# Shaping a minibinder against an Aeropyrum thioesterase-like protein

Our target was the fluoroacetyl-CoA-specific thioesterase-like domain-containing protein from Aeropyrum.

Target sequence, possibly one domain of the protein: MPPDLEGLEGFTCSKEWIAEEGHAALHLKHMGLQVLATPYMLLYGEVTARECLDQHLPAGMASVGVEALVRHLAPIPVGSRVMIEARIISVDGKGVSIVIRVKRHDGTLAGEIYHVRRIVRLEELKKRIKQPHS

Starting minibinder: DVEEQLKKAVEIKLYQEGNVVVVNVKLKDKKGRKFLLRIVIFLIGDNATAYIMLYRHIDGINYPLSGVQKFITREEAEEFIKKVEEEIAKR

Predicted structure:
Amino acid sequence: MPPDLEGLEGFTCSKEWIAEEGHAALHLKHMGLQVLATPYMLLYGEVTARECLDQHLPAGMASVGVEALVRHLAPIPVGSRVMIEARIISVDGKGVSIVIRVKRHDGTLAGEIYHVRRIVRLEELKKRIKQPHS
Amino acid sequence: DVEEQLKKAVEIKLYQEGNVVVVNVKLKDKKGRKFLLRIVIFLIGDNATAYIMLYRHIDGINYPLSGVQKFITREEAEEFIKKVEEEIAKR
């Protein structure tokens, strides 16, 4: 019996991250600038959102990311603290929409992400990966 | 036209978190086929970016059909949001 996912609308999680040196923007690193690259800001956001959602899923189920709209609004220095807040805003069948906000330690809003995840059964996902496509 | 689709909608929901506004408009055509029109608005200073995405909805899954991005003023975005809220209130 699937869980009651509609009851999750409004549920909010937060997680603090440290912007890692290995996640710096490559093209700026050669100029001596150490700031978090957009793809890694998205990674931190997606992980936060996935953990927030998947903690409510039964064994054998998980979510996979299917959409992300990313606004990188301010630079995030490497080594700095970043607070990421994920709010589940709507559930529509197997689709779950999440708004992710990325804040620097100083309170600056550095990112906003609209993210959609799809709930999947792990056994079904394994079958899709193994099946050749014609 | 989005405003026309709002009037015909089966269901309209609006969510806002900070400067991100999401409008989900559930639609059904004359043959009973289900669609989702999703509008995501990022409010940025005096401006806004709107993403308008259409999906075919089958068995709990939204399959993308089309999408456009529009750059608009914040005032235009807030006026649209007001129209959405007015339509929701009628229901």

All structures and binding effects here came from model predictions, and experiments might show something different.

## The first strand

We began with Y to L at position 15, in the binder's first strand, where the tyrosine rested against the target's I89 and S90. The variant scored about level with the starting design, which remained our reference, the best design so far. Leucine kept I89 but no longer reached S90, and the binder also lost packing from Y55 and a backbone hydrogen bond from G60. A smaller hydrophobic side chain seemed adequate here.

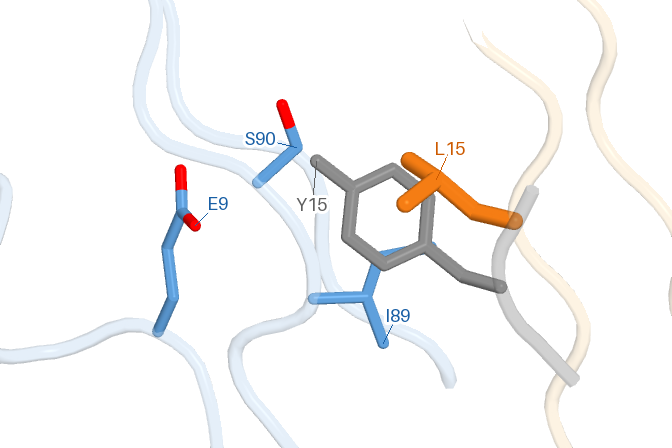
Y to L at position 15, with the old side chain in gray, the new one in orange and the target's E9, I89 and S90 in blue. Throughout, dashed lines are the polar contacts of just the one model drawn; the text goes by what most predictions agree on, which may be fewer bonds.

Next came E to Y at position 17. The glutamate lay against the target's R87 and V99 and formed a salt bridge with R87, while sitting near the target's negative E85. Predicted binding became far stronger, and this design became the reference. Tyrosine hydrogen-bonded to E85 and spread across the target's R87, V99 and R101. Relieving the repulsion and covering more surface probably outweighed the lost salt bridge.

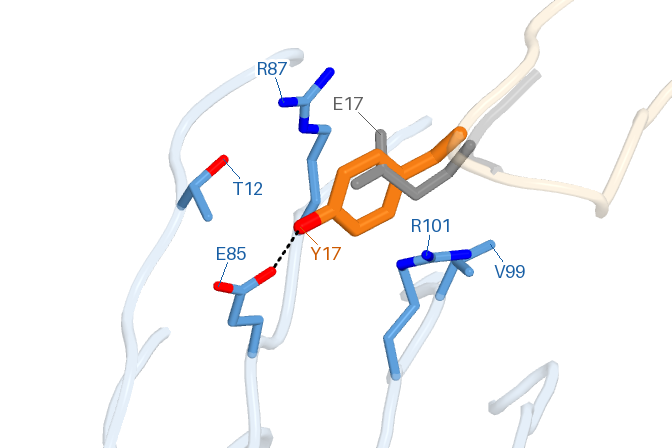
E to Y at position 17, among the target's E85, R87, V99 and R101.

## Across the binder's sheet

The mutation I to G at position 72 removed a fifth-strand side chain that had no lasting contact with the target. Predicted binding hardly moved, and the reference stayed. Glycine made no steady contact either, and losing a hydrogen bond from the binder's T49 to the target's R71 carried no evident cost.

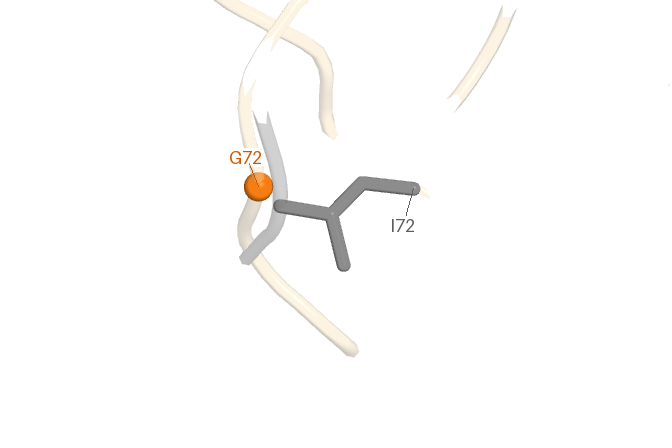
I to G at position 72, with no target residue near enough to show.

In the third strand, F to D at position 42 replaced a ring nestled against the target's L69, R71 and E112. This was computed to be highly unfavorable and was dropped. No reliable bound arrangement emerged, so we had no new contacts to inspect. Aspartate plausibly took away hydrophobic packing while bringing a negative charge close to E112.

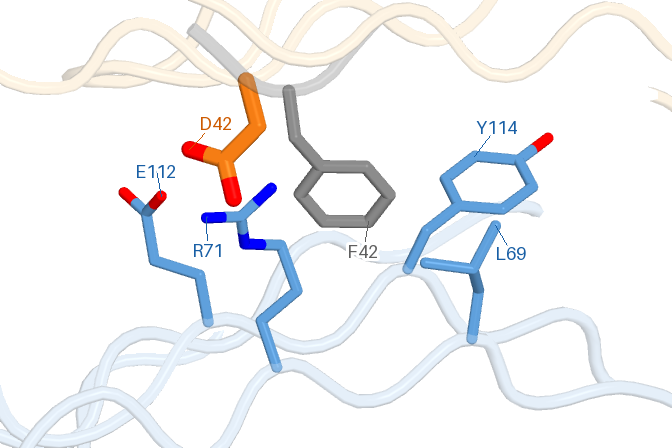
F to D at position 42, beside the target's L69, R71, E112 and Y114.

The next step paired Y to D at position 15 with V to E at position 20. In the reference, the tyrosine touched the target's E9, I89 and S90, and the second-strand valine touched its V99 and E112. The pair scored far below the reference and was discarded. The binder could not be placed with confidence. Each mutation put an acid where it would face both hydrophobic surface and a target glutamate, so either or both could have been responsible.

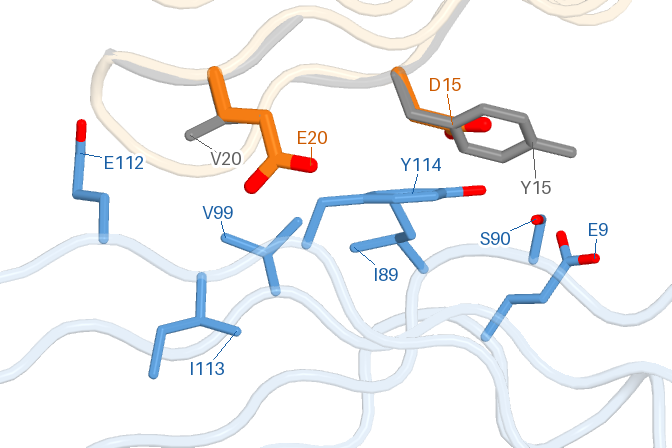
Y to D at position 15 and V to E at position 20, laid onto the earlier pose near the target's E9, I89, V99 and E112.

Further along the second strand, K to N at position 26 changed a lysine that only grazed the target's D92. The mutation was computed to be roughly neutral and was not kept. Asparagine found no steady partner, suggesting that this charge pairing had contributed little in the reference.

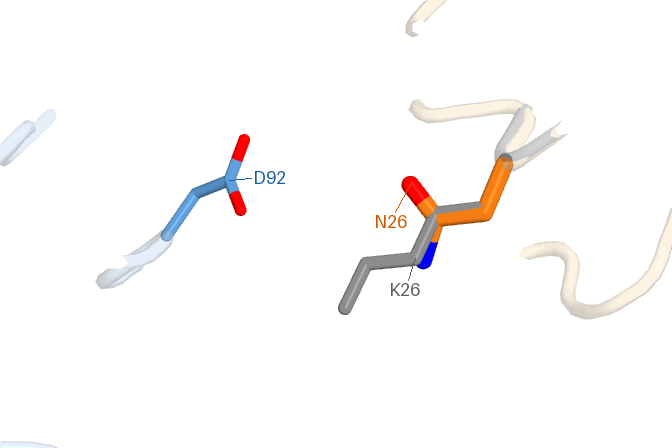
K to N at position 26, near the target's D92.

With F to L at position 42, we returned to the ring lying on the target's L69, R71 and E112. Predicted binding was about the same, and phenylalanine stayed. Leucine retained only R71, while the binder's N19 picked up contact with E112. Set beside the aspartate result, this suggested that hydrophobic character mattered more here than an aromatic ring.

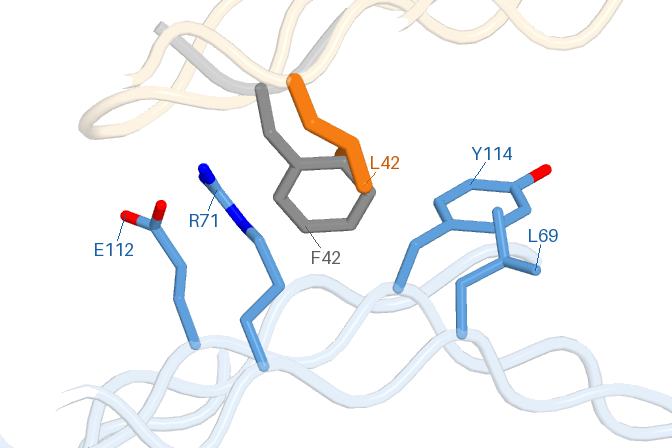
F to L at position 42, facing the target's L69, R71, E112 and Y114.

On the fifth strand, I to F at position 61 enlarged a residue that just brushed the target's K94 and R118. It scored on a par with the reference and was not adopted. The ring settled against the target's V66, K94, G95 and R118, but the binder's N24 and T49 lost their hydrogen bonds to the target's S90 and R71, respectively. Gains and losses may have cancelled.

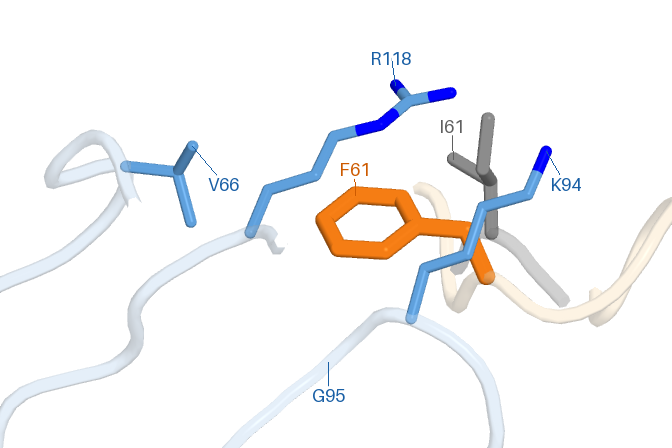
I to F at position 61, with the target's V66, K94, G95 and R118.

## The third strand and its charged neighbors

Then came I to E at position 44, where the isoleucine had only glancing contact with the target's R71 and L73. The mutation was computed to be favorable and entered the reference. Glutamate formed a salt bridge with R71, apparently making better use of a spot beside a positive charge than a loosely packed hydrocarbon had.

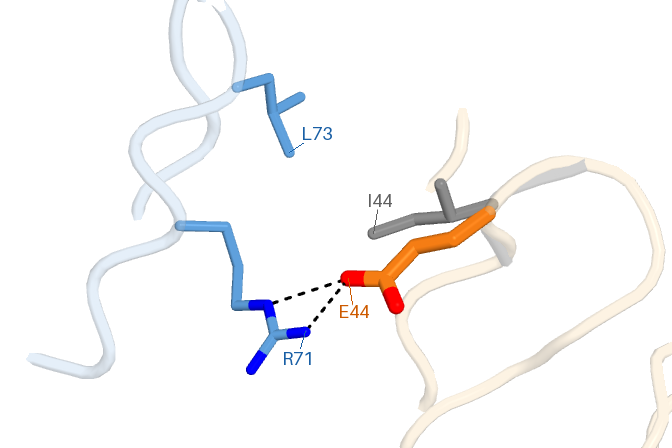
I to E at position 44, next to the target's R71 and L73.

On the same strand, R to Y at position 38 replaced an arginine that formed a salt bridge with the target's E67 and both leaned on and hydrogen-bonded to its Y114. Predicted binding was far weaker, so arginine remained. The prediction gave no trustworthy placement for the binder. Tyrosine could in principle pack and hydrogen-bond, but it probably lacked the charge and flexible reach needed to engage E67.

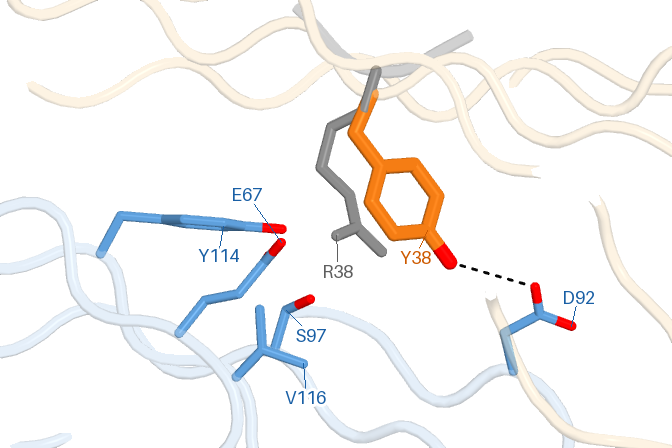
R to Y at position 38, near the target's E67, S97, Y114 and V116.

Another step combined V to L at position 22 with R to D at position 38. Both original residues touched the target's Y114, and the arginine also paired with its E67. This design scored far below the reference and was set aside. Leucine still lay against Y114, whereas aspartate scarcely reached it and the salt bridge was gone. The binder's Y55 also stopped packing against E67, and its N62 lost a hydrogen bond to the target's D92. Charge reversal near E67 was the likelier cause, although neither mutation was tried alone.

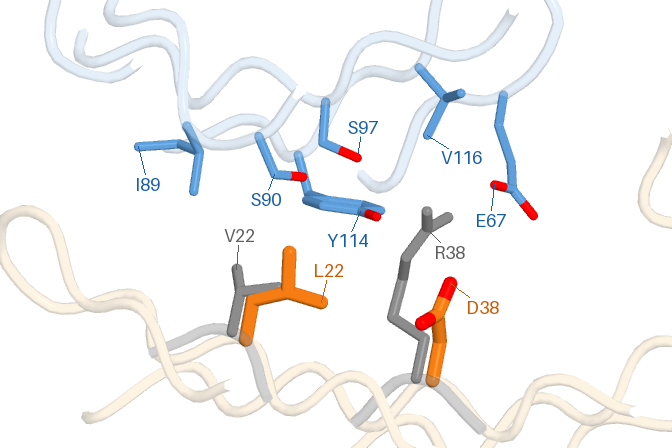
V to L at position 22 and R to D at position 38, with the target's E67, I89 and Y114.

## The first strand and the end of the third

Our next mutation was Y to K at position 15, whose ring covered the target's I89 and S90. It was computed to be strongly unfavorable, and the reference held. Lysine formed a salt bridge with the target's E9, and the binder shifted. Its Y17 moved onto the target's G10 and I89, giving up E85, V99 and R101. The new charge pair apparently could not replace the hydrophobic contact with I89, which tyrosine and leucine had both supplied.

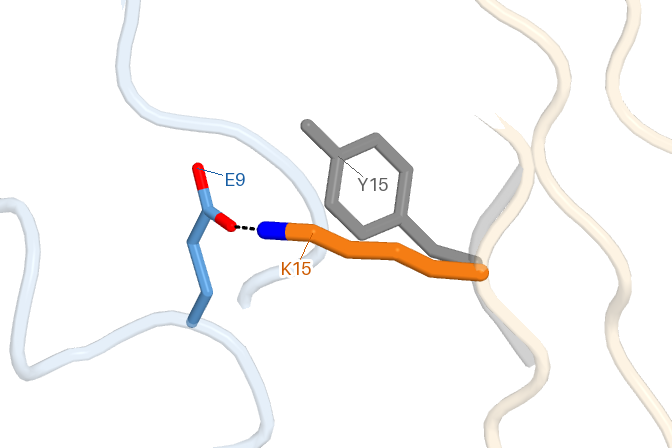
Y to K at position 15 beside the target's E9, with the old binder laid onto the new pose.

We then saw Y to F at position 17 together with E to I at position 44. The tyrosine had hydrogen-bonded to the target's E85 while lying across its R87, V99 and R101, and the glutamate had paired with its R71. Predicted binding was weaker, and neither mutation was kept. Phenylalanine preserved the packing and touched E85 without a hydrogen bond, while isoleucine hardly met R71. Either missing polar interaction could have mattered, and this step alone could not separate them.

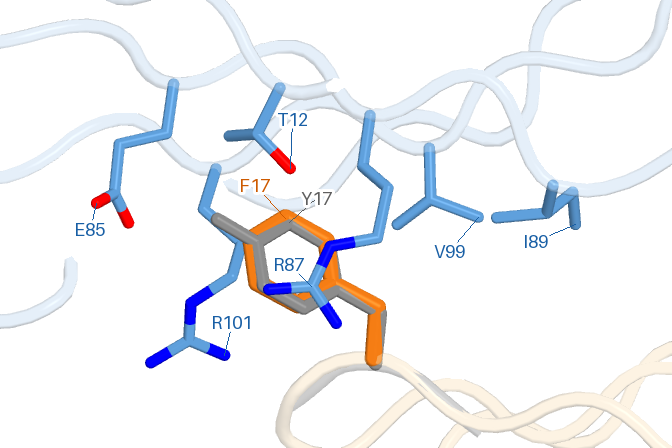
Y to F at position 17, among the target's E85, R87, V99 and R101.

In the loop after the third strand, D to N at position 46 neutralized a residue with no persistent target contact. The variant scored about the same as the reference and was left behind. Asparagine was equally unengaged, so this charge seemed unimportant. A hydrogen bond from the binder's Y51 to the target's R71 disappeared without an apparent penalty.

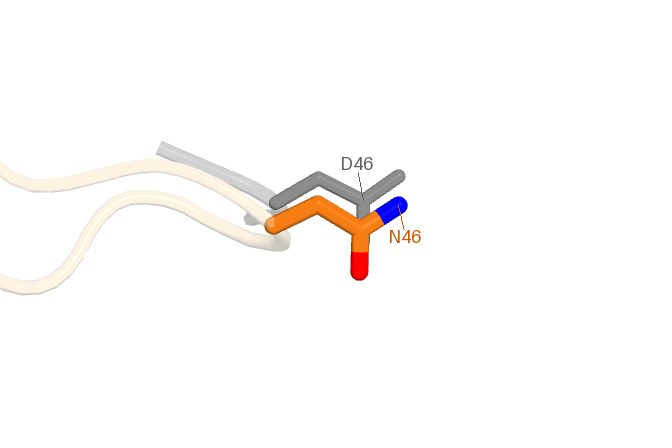
D to N at position 46, with no target residue within drawing range.

Next was Y to F at position 17 alone, removing the hydroxyl that bonded to the target's E85 from the ring that covered its R87, V99 and R101. Predicted binding was essentially unchanged, and tyrosine stayed. Phenylalanine touched all of these residues, and the binder's Y15 gained contact with the target's E9. The hydroxyl therefore looked dispensable, pointing to the lost salt bridge at position 44 as the cost in the earlier pair.

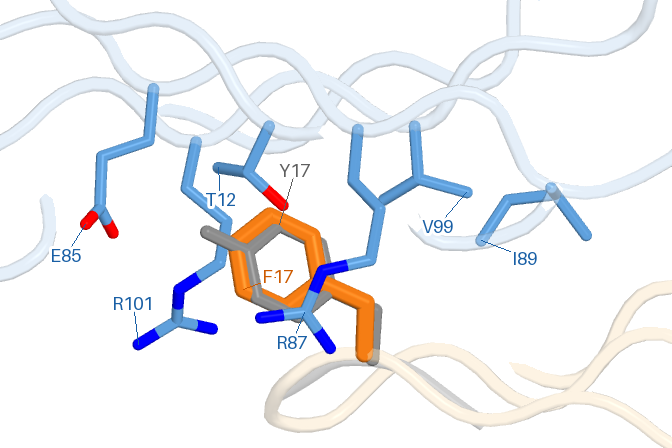
Y to F at position 17, shown with the target's E85, R87, V99 and R101.

A bulkier ring followed, Y to W at position 17, again replacing the tyrosine that met the target's E85, R87, V99 and R101. This was computed to be about neutral, leaving the reference in place. Tryptophan packed against those residues and extended to the target's T12 and A86. The site seemed to accept several ring sizes without rewarding the extra coverage.

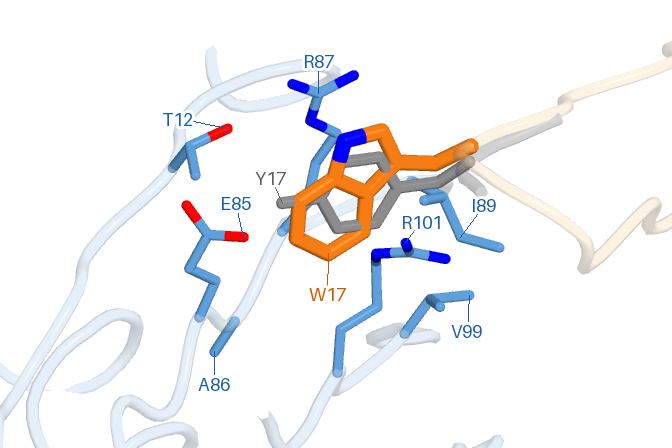
W in place of Y at position 17, with the target's T12, E85, A86, R87, V99 and R101.

## The first turn and the central strands

One step joined Y to H at position 17 with T to I at position 49. The tyrosine had engaged the target's E85, R87, V99 and R101, while the fourth-strand threonine touched and hydrogen-bonded to its R71. The pair scored above the reference and replaced it. Histidine kept the E85 hydrogen bond and the packing against R87 and V99, though not R101, and isoleucine lay against R71 without a hydrogen bond. Elsewhere, the binder's N19 gained contact with the target's E112, while the binder's N24 and Y51 lost hydrogen bonds. These contacts did not readily explain the gain, and neither mutation could be credited alone.

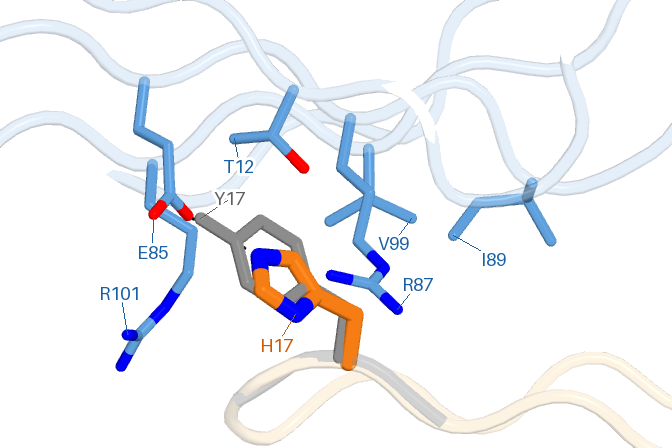
Y to H at position 17, near the target's E85, R87, V99 and R101.

In the adjoining loop, G to E at position 18 added a side chain where glycine had lightly brushed the target's R101 and E112. The mutation was computed to be unfavorable, and glycine was retained. Glutamate rested against R101, but the binder's N19 lost its packing and backbone hydrogen bond with E112, and its N62 lost the bond to the target's D92. The turn may have needed glycine's flexibility, or E112 may have repelled the new acid.

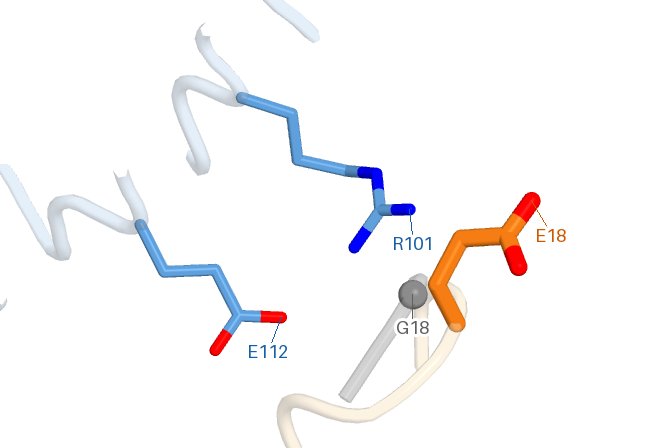
E in place of G at position 18, beside the target's R101 and E112.

The mutation R to Y at position 38 then came up in the updated reference, where arginine still engaged the target's E67 and Y114. It scored far below that design and was rejected. Once again no dependable complex was predicted, consistent with a continuing need for the arginine and its salt bridge.

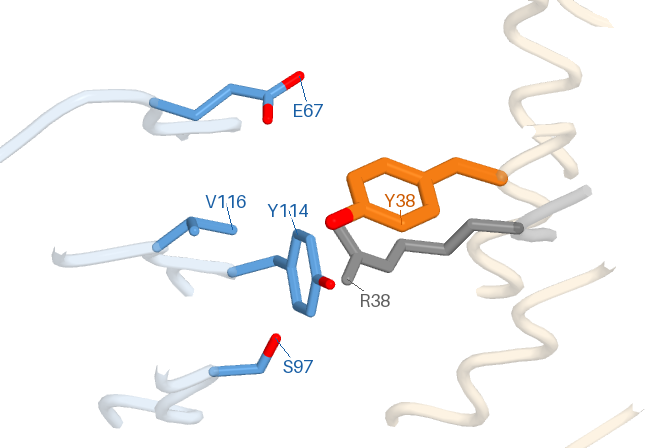
R to Y at position 38, with the target's E67, S97, Y114 and V116.

## The whole interface

The best design overall carried E to H at position 17, reached by way of tyrosine, along with I to E at position 44 and T to I at position 49. Its predicted binding was far stronger than that of the starting design, and its interface was modelled with confidence.

Final minibinder: DVEEQLKKAVEIKLYQHGNVVVVNVKLKDKKGRKFLLRIVIFLEGDNAIAYIMLYRHIDGINYPLSGVQKFITREEAEEFIKKVEEEIAKR

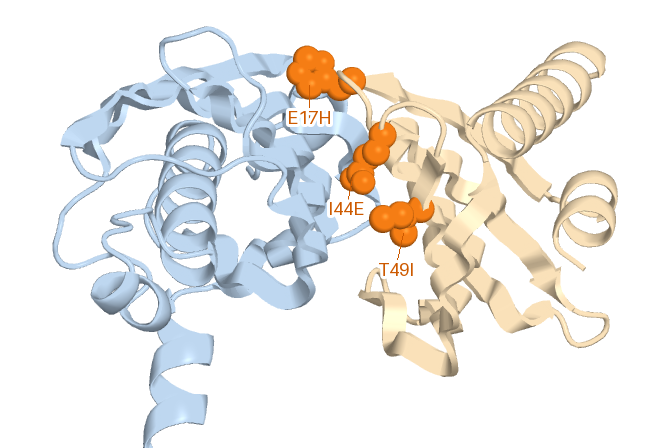
The final complex, with the target in pale blue, the binder in pale orange and the side chains that differed from the start as orange spheres.

So what did this target want? The predictions favored a hydrophobic sheet face with well-matched charges around it. At binder position 15, tyrosine or leucine suited the target's I89, and at position 42, phenylalanine or leucine suited the surface by its R71. Position 17 did best with an aromatic ring over the target's R87 and V99, with histidine tested only alongside isoleucine at position 49. The favored charges were arginine at position 38, facing the target's E67 and Y114, and glutamate at position 44, facing its R71.

The predictions argued against charged residues at binder positions 15 and 42, glutamate at positions 17 and 18, and giving up the arginine at position 38. Extra bulk at positions 17 and 61 brought no clear computed benefit. A new salt bridge was favored where it replaced a marginal contact, and disfavored where it displaced established hydrophobic packing.